# Mutations at a nanobody interface with ribosomal protein L7A

The target is ribosomal protein L7A from Hamiltosporidium.

Target sequence: MKQTLESDIFDIKKLEKEQSDKILNILKDSNSYLTTYNQLMNIYEDIHGKRVSYIFVCQDDIQHTFIFQHLPLFARHYNIKLYKFPKGTQKVIEKICNKKFVNIISIFKDDPITVKIEKIFLL

Starting nanobody, numbered sequentially: QLQLVESGGGLVQAGGSLRLSCTASGSVLLMGWFRQGPGKEREFVAYISIKIGLIYYADSVKGRFTISRDNAKNTLYLQMNSLKSEDTAVYYCAALAAGERPPEVWGKGTRVTVSS

Computed backbone of the complex, before any changes:
Amino acid sequence: MKQTLESDIFDIKKLEKEQSDKILNILKDSNSYLTTYNQLMNIYEDIHGKRVSYIFVCQDDIQHTFIFQHLPLFARHYNIKLYKFPKGTQKVIEKICNKKFVNIISIFKDDPITVKIEKIFLL
Amino acid sequence: QLQLVESGGGLVQAGGSLRLSCTASGSVLLMGWFRQGPGKEREFVAYISIKIGLIYYADSVKGRFTISRDNAKNTLYLQMNSLKSEDTAVYYCAALAAGERPPEVWGKGTRVTVSS
Repeated sequence: MKQTLESDIFDIKKLEKEQSDKILNILKDSNSYLTTYNQLMNIYEDIHGKRVSYIFVCQDDIQHTFIFQHLPLFARHYNIKLYKFPKGTQKVIEKICNKKFVNIISIFKDDPITVKIEKIFLL
Repeated sequence: QLQLVESGGGLVQAGGSLRLSCTASGSVLLMGWFRQGPGKEREFVAYISIKIGLIYYADSVKGRFTISRDNAKNTLYLQMNSLKSEDTAVYYCAALAAGERPPEVWGKGTRVTVSS
């Protein structure tokens, strides 16, 4: 097993355009996911709470630094798949969610859409 | 509006110790320390996730620095031991404020100088 340099552990893998489009279509057909960082922290504060399988962020669309230092480490600790959307995707997500300032999407592990998303990455 | 006030910086000899403090004026979800050395980009040092208690250290400080928090005083600490000249920097406290749209907030910084 190769060890990752410290700077590499903070890098969030970017979705390819095709992957991003497929994920956005899945999100259009459901509203069973979390859309805020606070919601994510709240479910993990409860040791008996629901758990997530995927986190998708709009890192390249916002100017925050600290949350993107935390999320990769959080995801690795809880074995969550973490990806970022291509730049420009945040506005599309806000339309899908009918909500401003959506920059993080968390998918519940037991939600059926997790299986749909898993298939996107099997190729 | 969340405010962060750092203290504890100063001049210290290599091998010495220093303790930094950061007090937040309101509820936070995440607190941590960053630093910026002369002519360098700001870099991560350590953080603590308030609700779930996760702590992480940058490799460059692991084993020498300890982050801790006094929840009653809403104060974050950074105990810095075995200081090296390369630890010379302005140390910034940062936080993600609690709320539905949590802003990222930064302190003014406190200077640490490690002399040989």

All structures and outcomes are computed predictions, with no experimental confirmation.

## Contacts around target Y37, M41 and F66

The binder receives L96F, replacing a leucine that rests against target Y37 and I67. The predicted outcome for binding is an improvement, and this variant becomes the current lead. F96 keeps both partners, and its larger ring probably fills the space between them better.

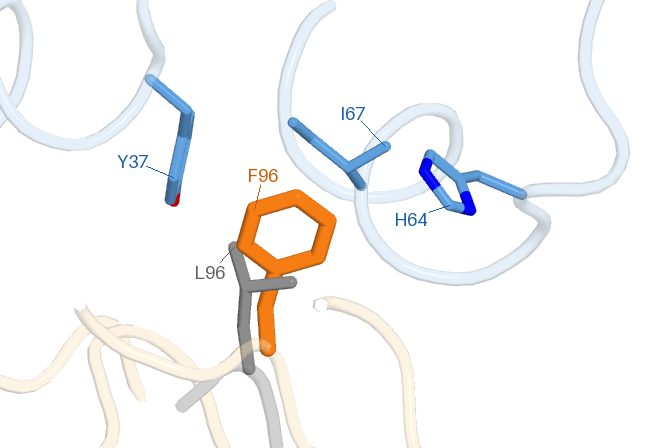
L96F beside target Y37, H64 and I67, with the old side chain gray, the new one orange and target residues blue. Dashes in these pictures mark polar contacts in a single prediction; the description keeps to bonds found in a majority of the models.

Binder K51 lies against target M41 and E45 and hydrogen-bonds to N42. The binder bearing K51Y is predicted to engage the target far less tightly than the current lead does. No reliable pose emerges, perhaps because a rigid ring cannot replace a flexible, positive side chain beside a glutamate.

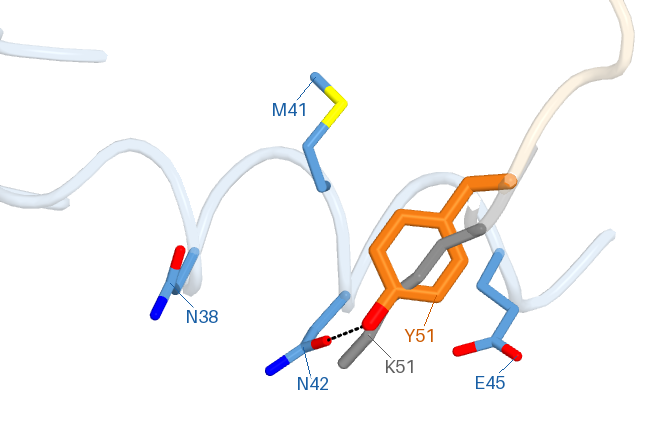
K51Y beside target N38, M41, N42 and E45.

Binder G32 only grazes target F66. With G32V, the modeled complex seems much more loosely bound. V32 meets F66, but binder Y47 loses its contact with that ring and a hydrogen bond to target H70, while binder F34 loses target Q69. The added bulk probably disturbs neighboring packing.

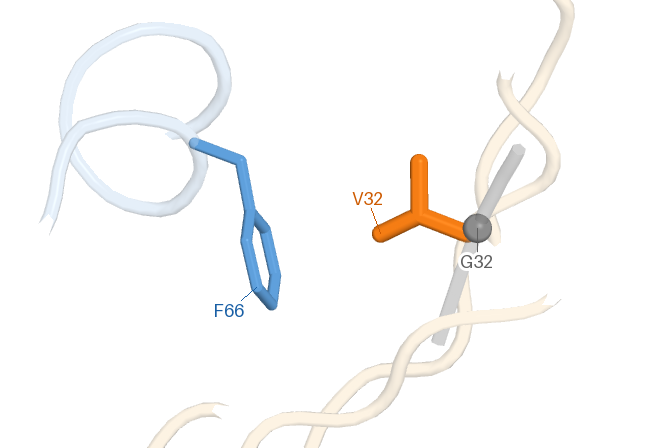
G32V beside target F66.

L54N and F96N together replace binder residues that touch target H77 and target Y37 and I67, respectively. The modeled complex suggests that the pair greatly loosens binding versus the current lead. The binder cannot be placed confidently. Lost hydrophobic surface is a plausible cause, but neither mutation can be singled out.

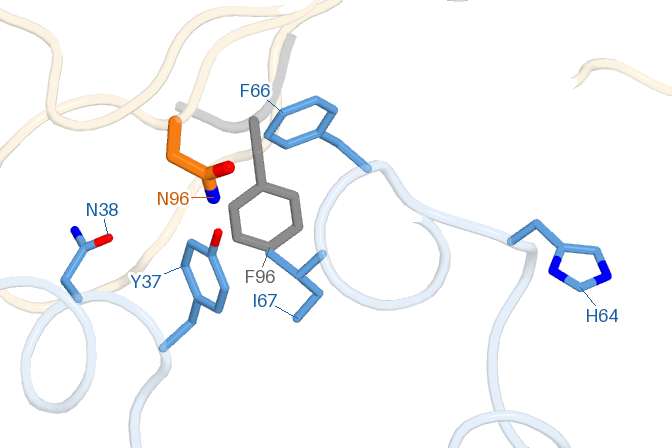
F96N beside target Y37, N38, H64, F66 and I67.

Binder L29 sits against target Y37 and N38. For the L29Y variant, the interface is predicted to bind far worse. Y29 keeps both partners and adds target M41, and binder K51 gains a salt bridge to target E45. These contacts do not explain the decline.

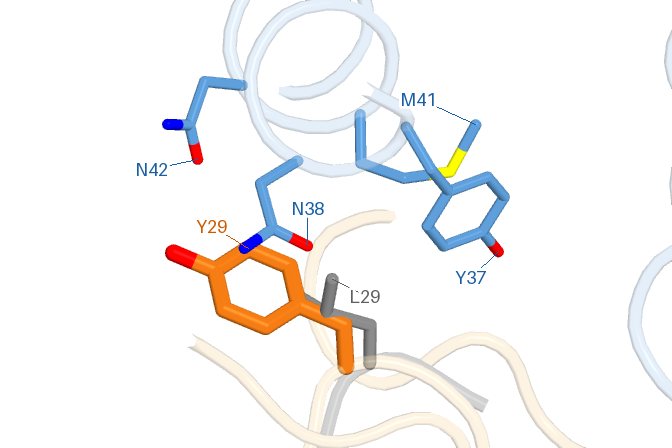
L29Y beside target Y37, N38, M41 and N42.

## The target surface from H64 to Y78 and its neighbors

The binder receives S49I and L54H. S49 lightly brushes target Y37, M41 and H70, while L54 contacts target H77. The predicted outcome is improved binding, and both mutations join L96F in the current lead. I49 settles against target H70, H54 spans target H77 and Y78, and binder E104 gains a hydrogen bond to the target I67 backbone. Fuller packing at either mutated position could be responsible.

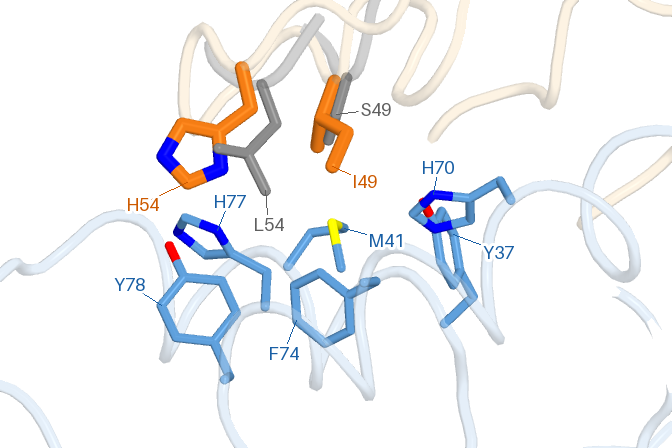
S49I and L54H among target Y37, M41, H70, F74, H77 and Y78.

K51I and E104R alter two charged binder residues. K51 contacts target M41, N42 and E45, while E104 lies along target H64 to F66 and hydrogen-bonds to the backbone of T65, F66 and I67. The binder bearing both is expected to engage far less tightly than the current lead. Its pose is uncertain. Isoleucine lacks lysine's amine and arginine cannot accept hydrogen bonds as glutamate does, so either loss could matter.

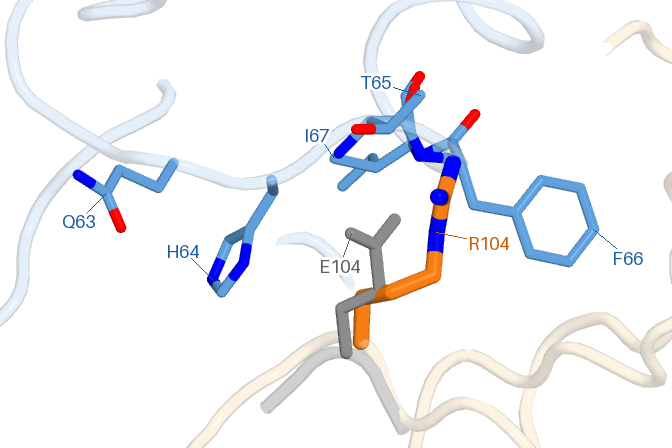
E104R, laid onto the earlier design's pose, beside target Q63 to I67.

Binder H54 touches target H77 and Y78. With H54F, the computed complex seems more loosely bound. F54 retains only H77, and binder E104 loses its bond to target I67. Histidine's smaller, polar ring may suit this site better than phenylalanine's.

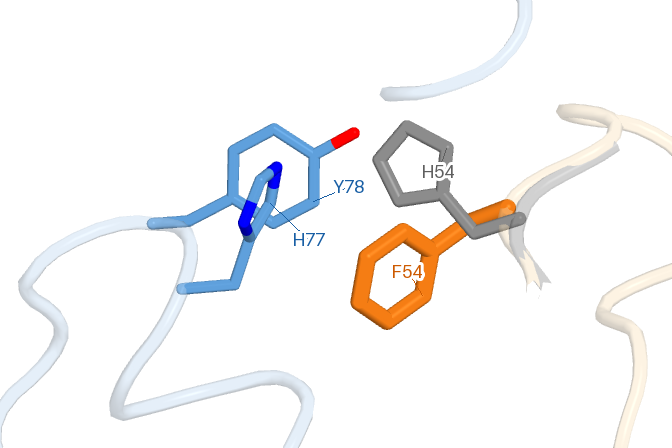
H54F beside target H77 and Y78.

Binder I52 rests on target Y44. Modeling suggests that I52F greatly loosens binding versus the current lead. No dependable placement is found, possibly because the ring is too bulky for this site.

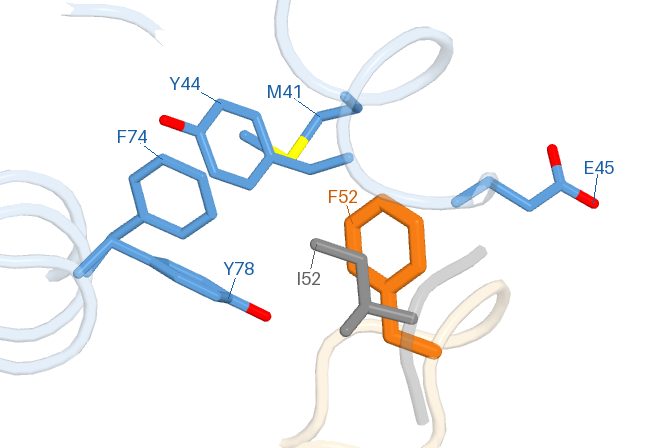
I52F among target M41, Y44, E45, F74 and Y78.

Binder L30 nestles against target F66 and H70. For the L30Y variant, the interface is predicted to bind much worse. The pose is unresolved, but a plausible reason is that the site fits leucine closely and cannot accommodate a longer, hydroxyl-tipped ring.

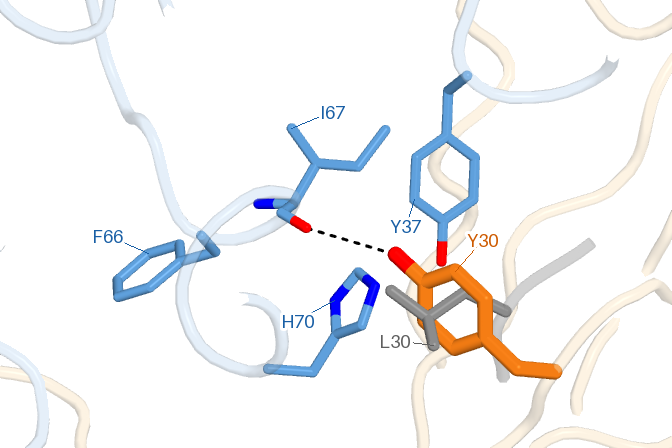
L30Y beside target Y37, F66, I67 and H70.

## The target helix from Y37 to E45

The binder receives L29I, changing the leucine that contacts target Y37 and N38. The predicted outcome for binding is a decline. I29 keeps both partners, and it and binder I49 gain target M41. Binder K51 loses M41, however, and binder F96 loses target H64. Branching nearer the backbone may shift the surrounding packing unfavorably.

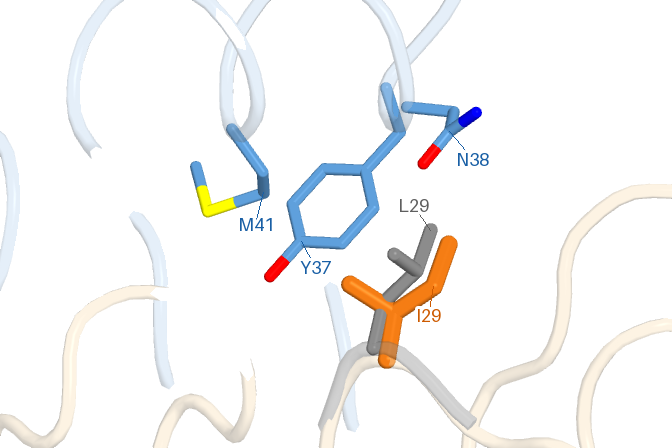
L29I beside target Y37, N38 and M41.

Binder I52 contacts target Y44, and binder H54 contacts target H77 and Y78. The binder bearing I52M and H54M is predicted to engage far less tightly than the current lead. Those contacts persist and M52 adds target F74 and Y78, while binder E104 loses its bond to target I67. The contacts do not readily explain so large a drop, though ordering two flexible methionines may be costly.

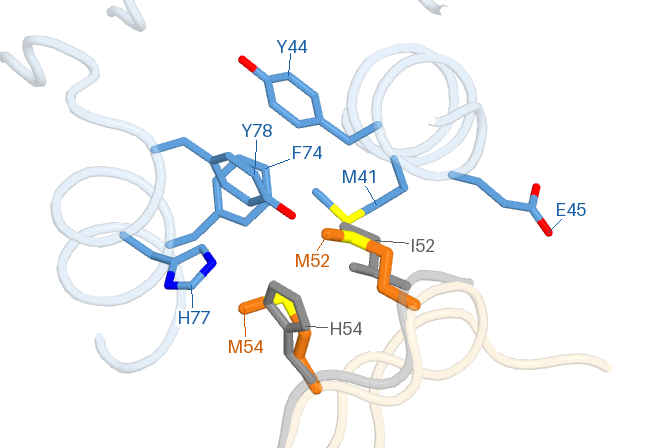
I52M and H54M among target Y44, F74, H77 and Y78.

## Polar contacts near target H64, N42 and N38

Binder E104 lies along target H64 to F66 and bonds to the backbone of T65 to I67. With E104S, the modeled complex seems far more loosely bound. S104 makes only glancing contact with target H64 and F66, and the hydrogen bonds disappear. Serine is probably too short to replace the carboxylate against this backbone.

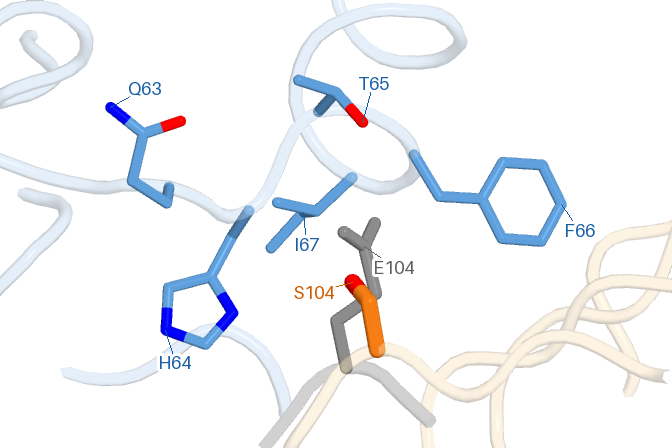
E104S beside target Q63 to I67.

K51L replaces the binder lysine that touches target M41 and E45 and bonds to N42. Modeling suggests that it sharply loosens binding versus the current lead. As with tyrosine, no trustworthy pose results, which suggests that the site needs lysine's charged, hydrogen-bonding tip as well as its carbon chain.

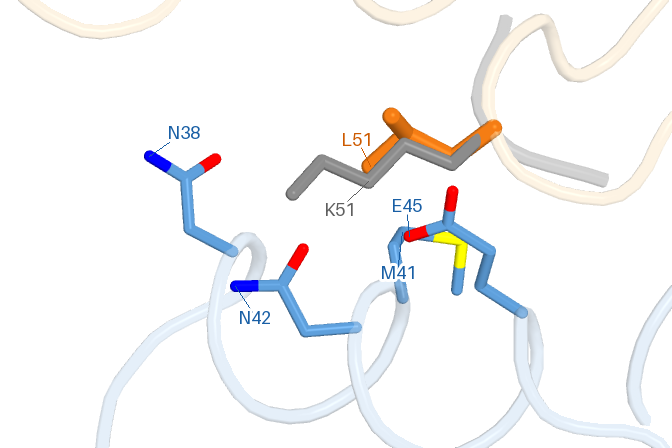
K51L beside target N38, M41, N42 and E45.

Binder P102 makes no consistent target contact. For the P102S variant, the interface is predicted to bind better, and the mutation enters the current lead. S102 only skims target N38 and H64, but the backbone of binder G99 gains a hydrogen bond to N38, even as binder E104 loses its bond to target I67. Removing proline may let the loop settle closer to the target.

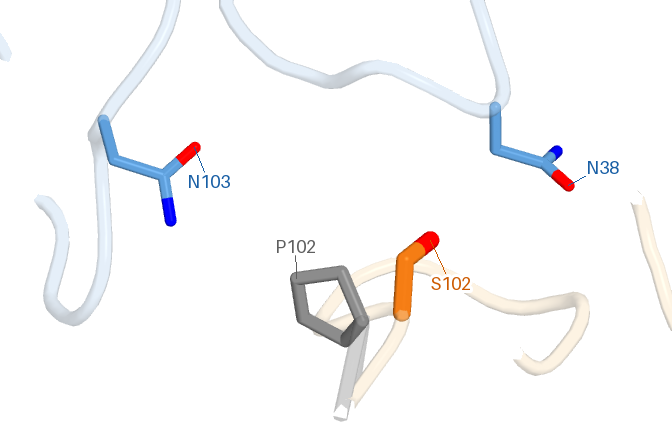
P102S beside target N38 and N103.

## The binder's loops

The binder receives I50V at a position with no persistent target contact. The predicted outcome for binding is essentially no change, and the current lead keeps I50. Binder L29 gains target M41 and binder W106 gains target T65, but V50 itself stays out of contact, which probably explains why the mutation is tolerated.

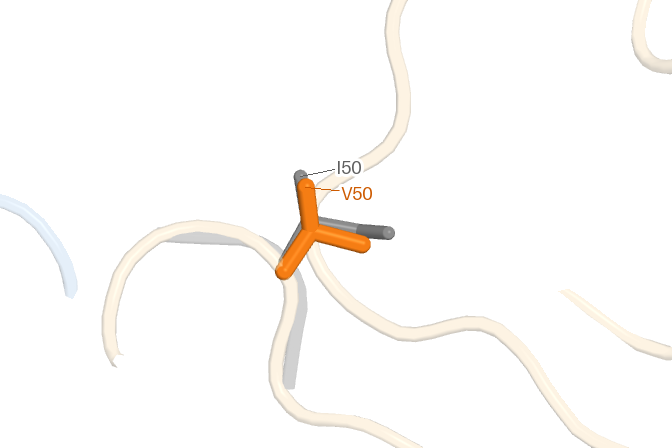
I50V, with no target residue close enough to be drawn.

Binder L30 touches target F66 and H70, and the binder's G99 backbone bonds to target N38. The binder bearing L30V and G99M is expected to engage much less tightly than the current lead. V30 trades target H70 for Y37, M99 loses the N38 bond, and binder K51 loses a salt bridge to target E45. Shorter reach at 30, an altered loop at 99, or both may be responsible.

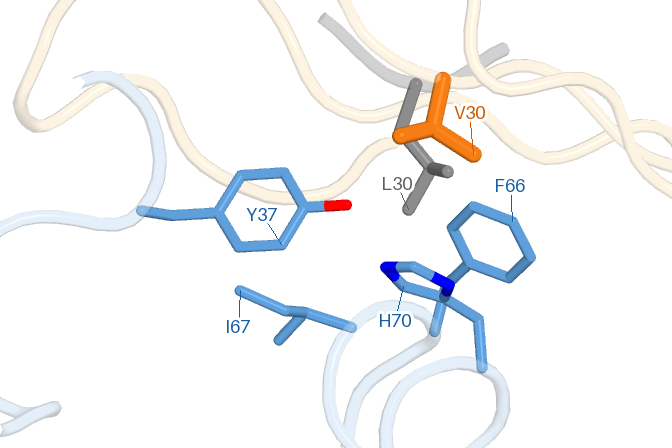
L30V beside target Y37, F66, I67 and H70.

## The whole interface

The best design carries S49I, L54H, L96F and P102S. It is predicted to bind far better than the starting nanobody, with a confidently modeled interface.

Final sequence: QLQLVESGGGLVQAGGSLRLSCTASGSVLLMGWFRQGPGKEREFVAYIIIKIGHIYYADSVKGRFTISRDNAKNTLYLQMNSLKSEDTAVYYCAAFAAGERSPEVWGKGTRVTVSS

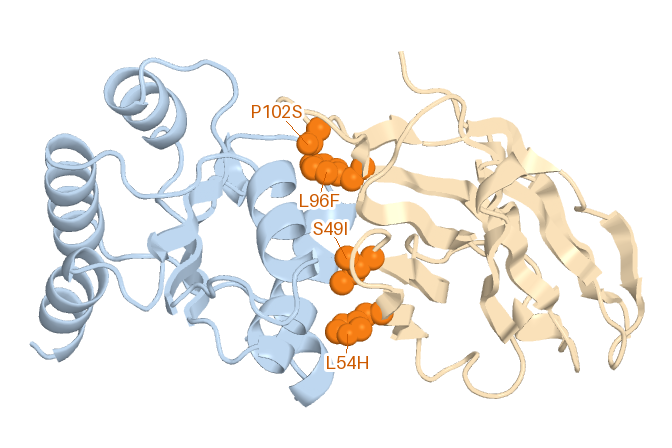
The final complex, with the target pale blue, the binder pale orange and side chains that differ from the start as orange spheres.

The predictions favor a closely fitted hydrophobic center over target Y37, F66, I67 and H70. On the binder, this means phenylalanine at 96, leucines at 29 and 30, and glycine at 32, which appears to leave room for F34 and Y47 to pack. Isoleucine at 49 and histidine at 54 are favored as a pair, with histidine preferred to phenylalanine beside target H77 and Y78. Isoleucine at binder position 52 suits target Y44.

Around this center, the predictions favor binder K51 against target N42 and E45, binder E104 against the backbone of target T65 and F66, and serine over proline at binder position 102. They disfavor removing either charged side chain, adding bulk at 32, or placing aromatic rings at 29, 30 or 52. Extra contacts alone do not ensure tighter predicted binding.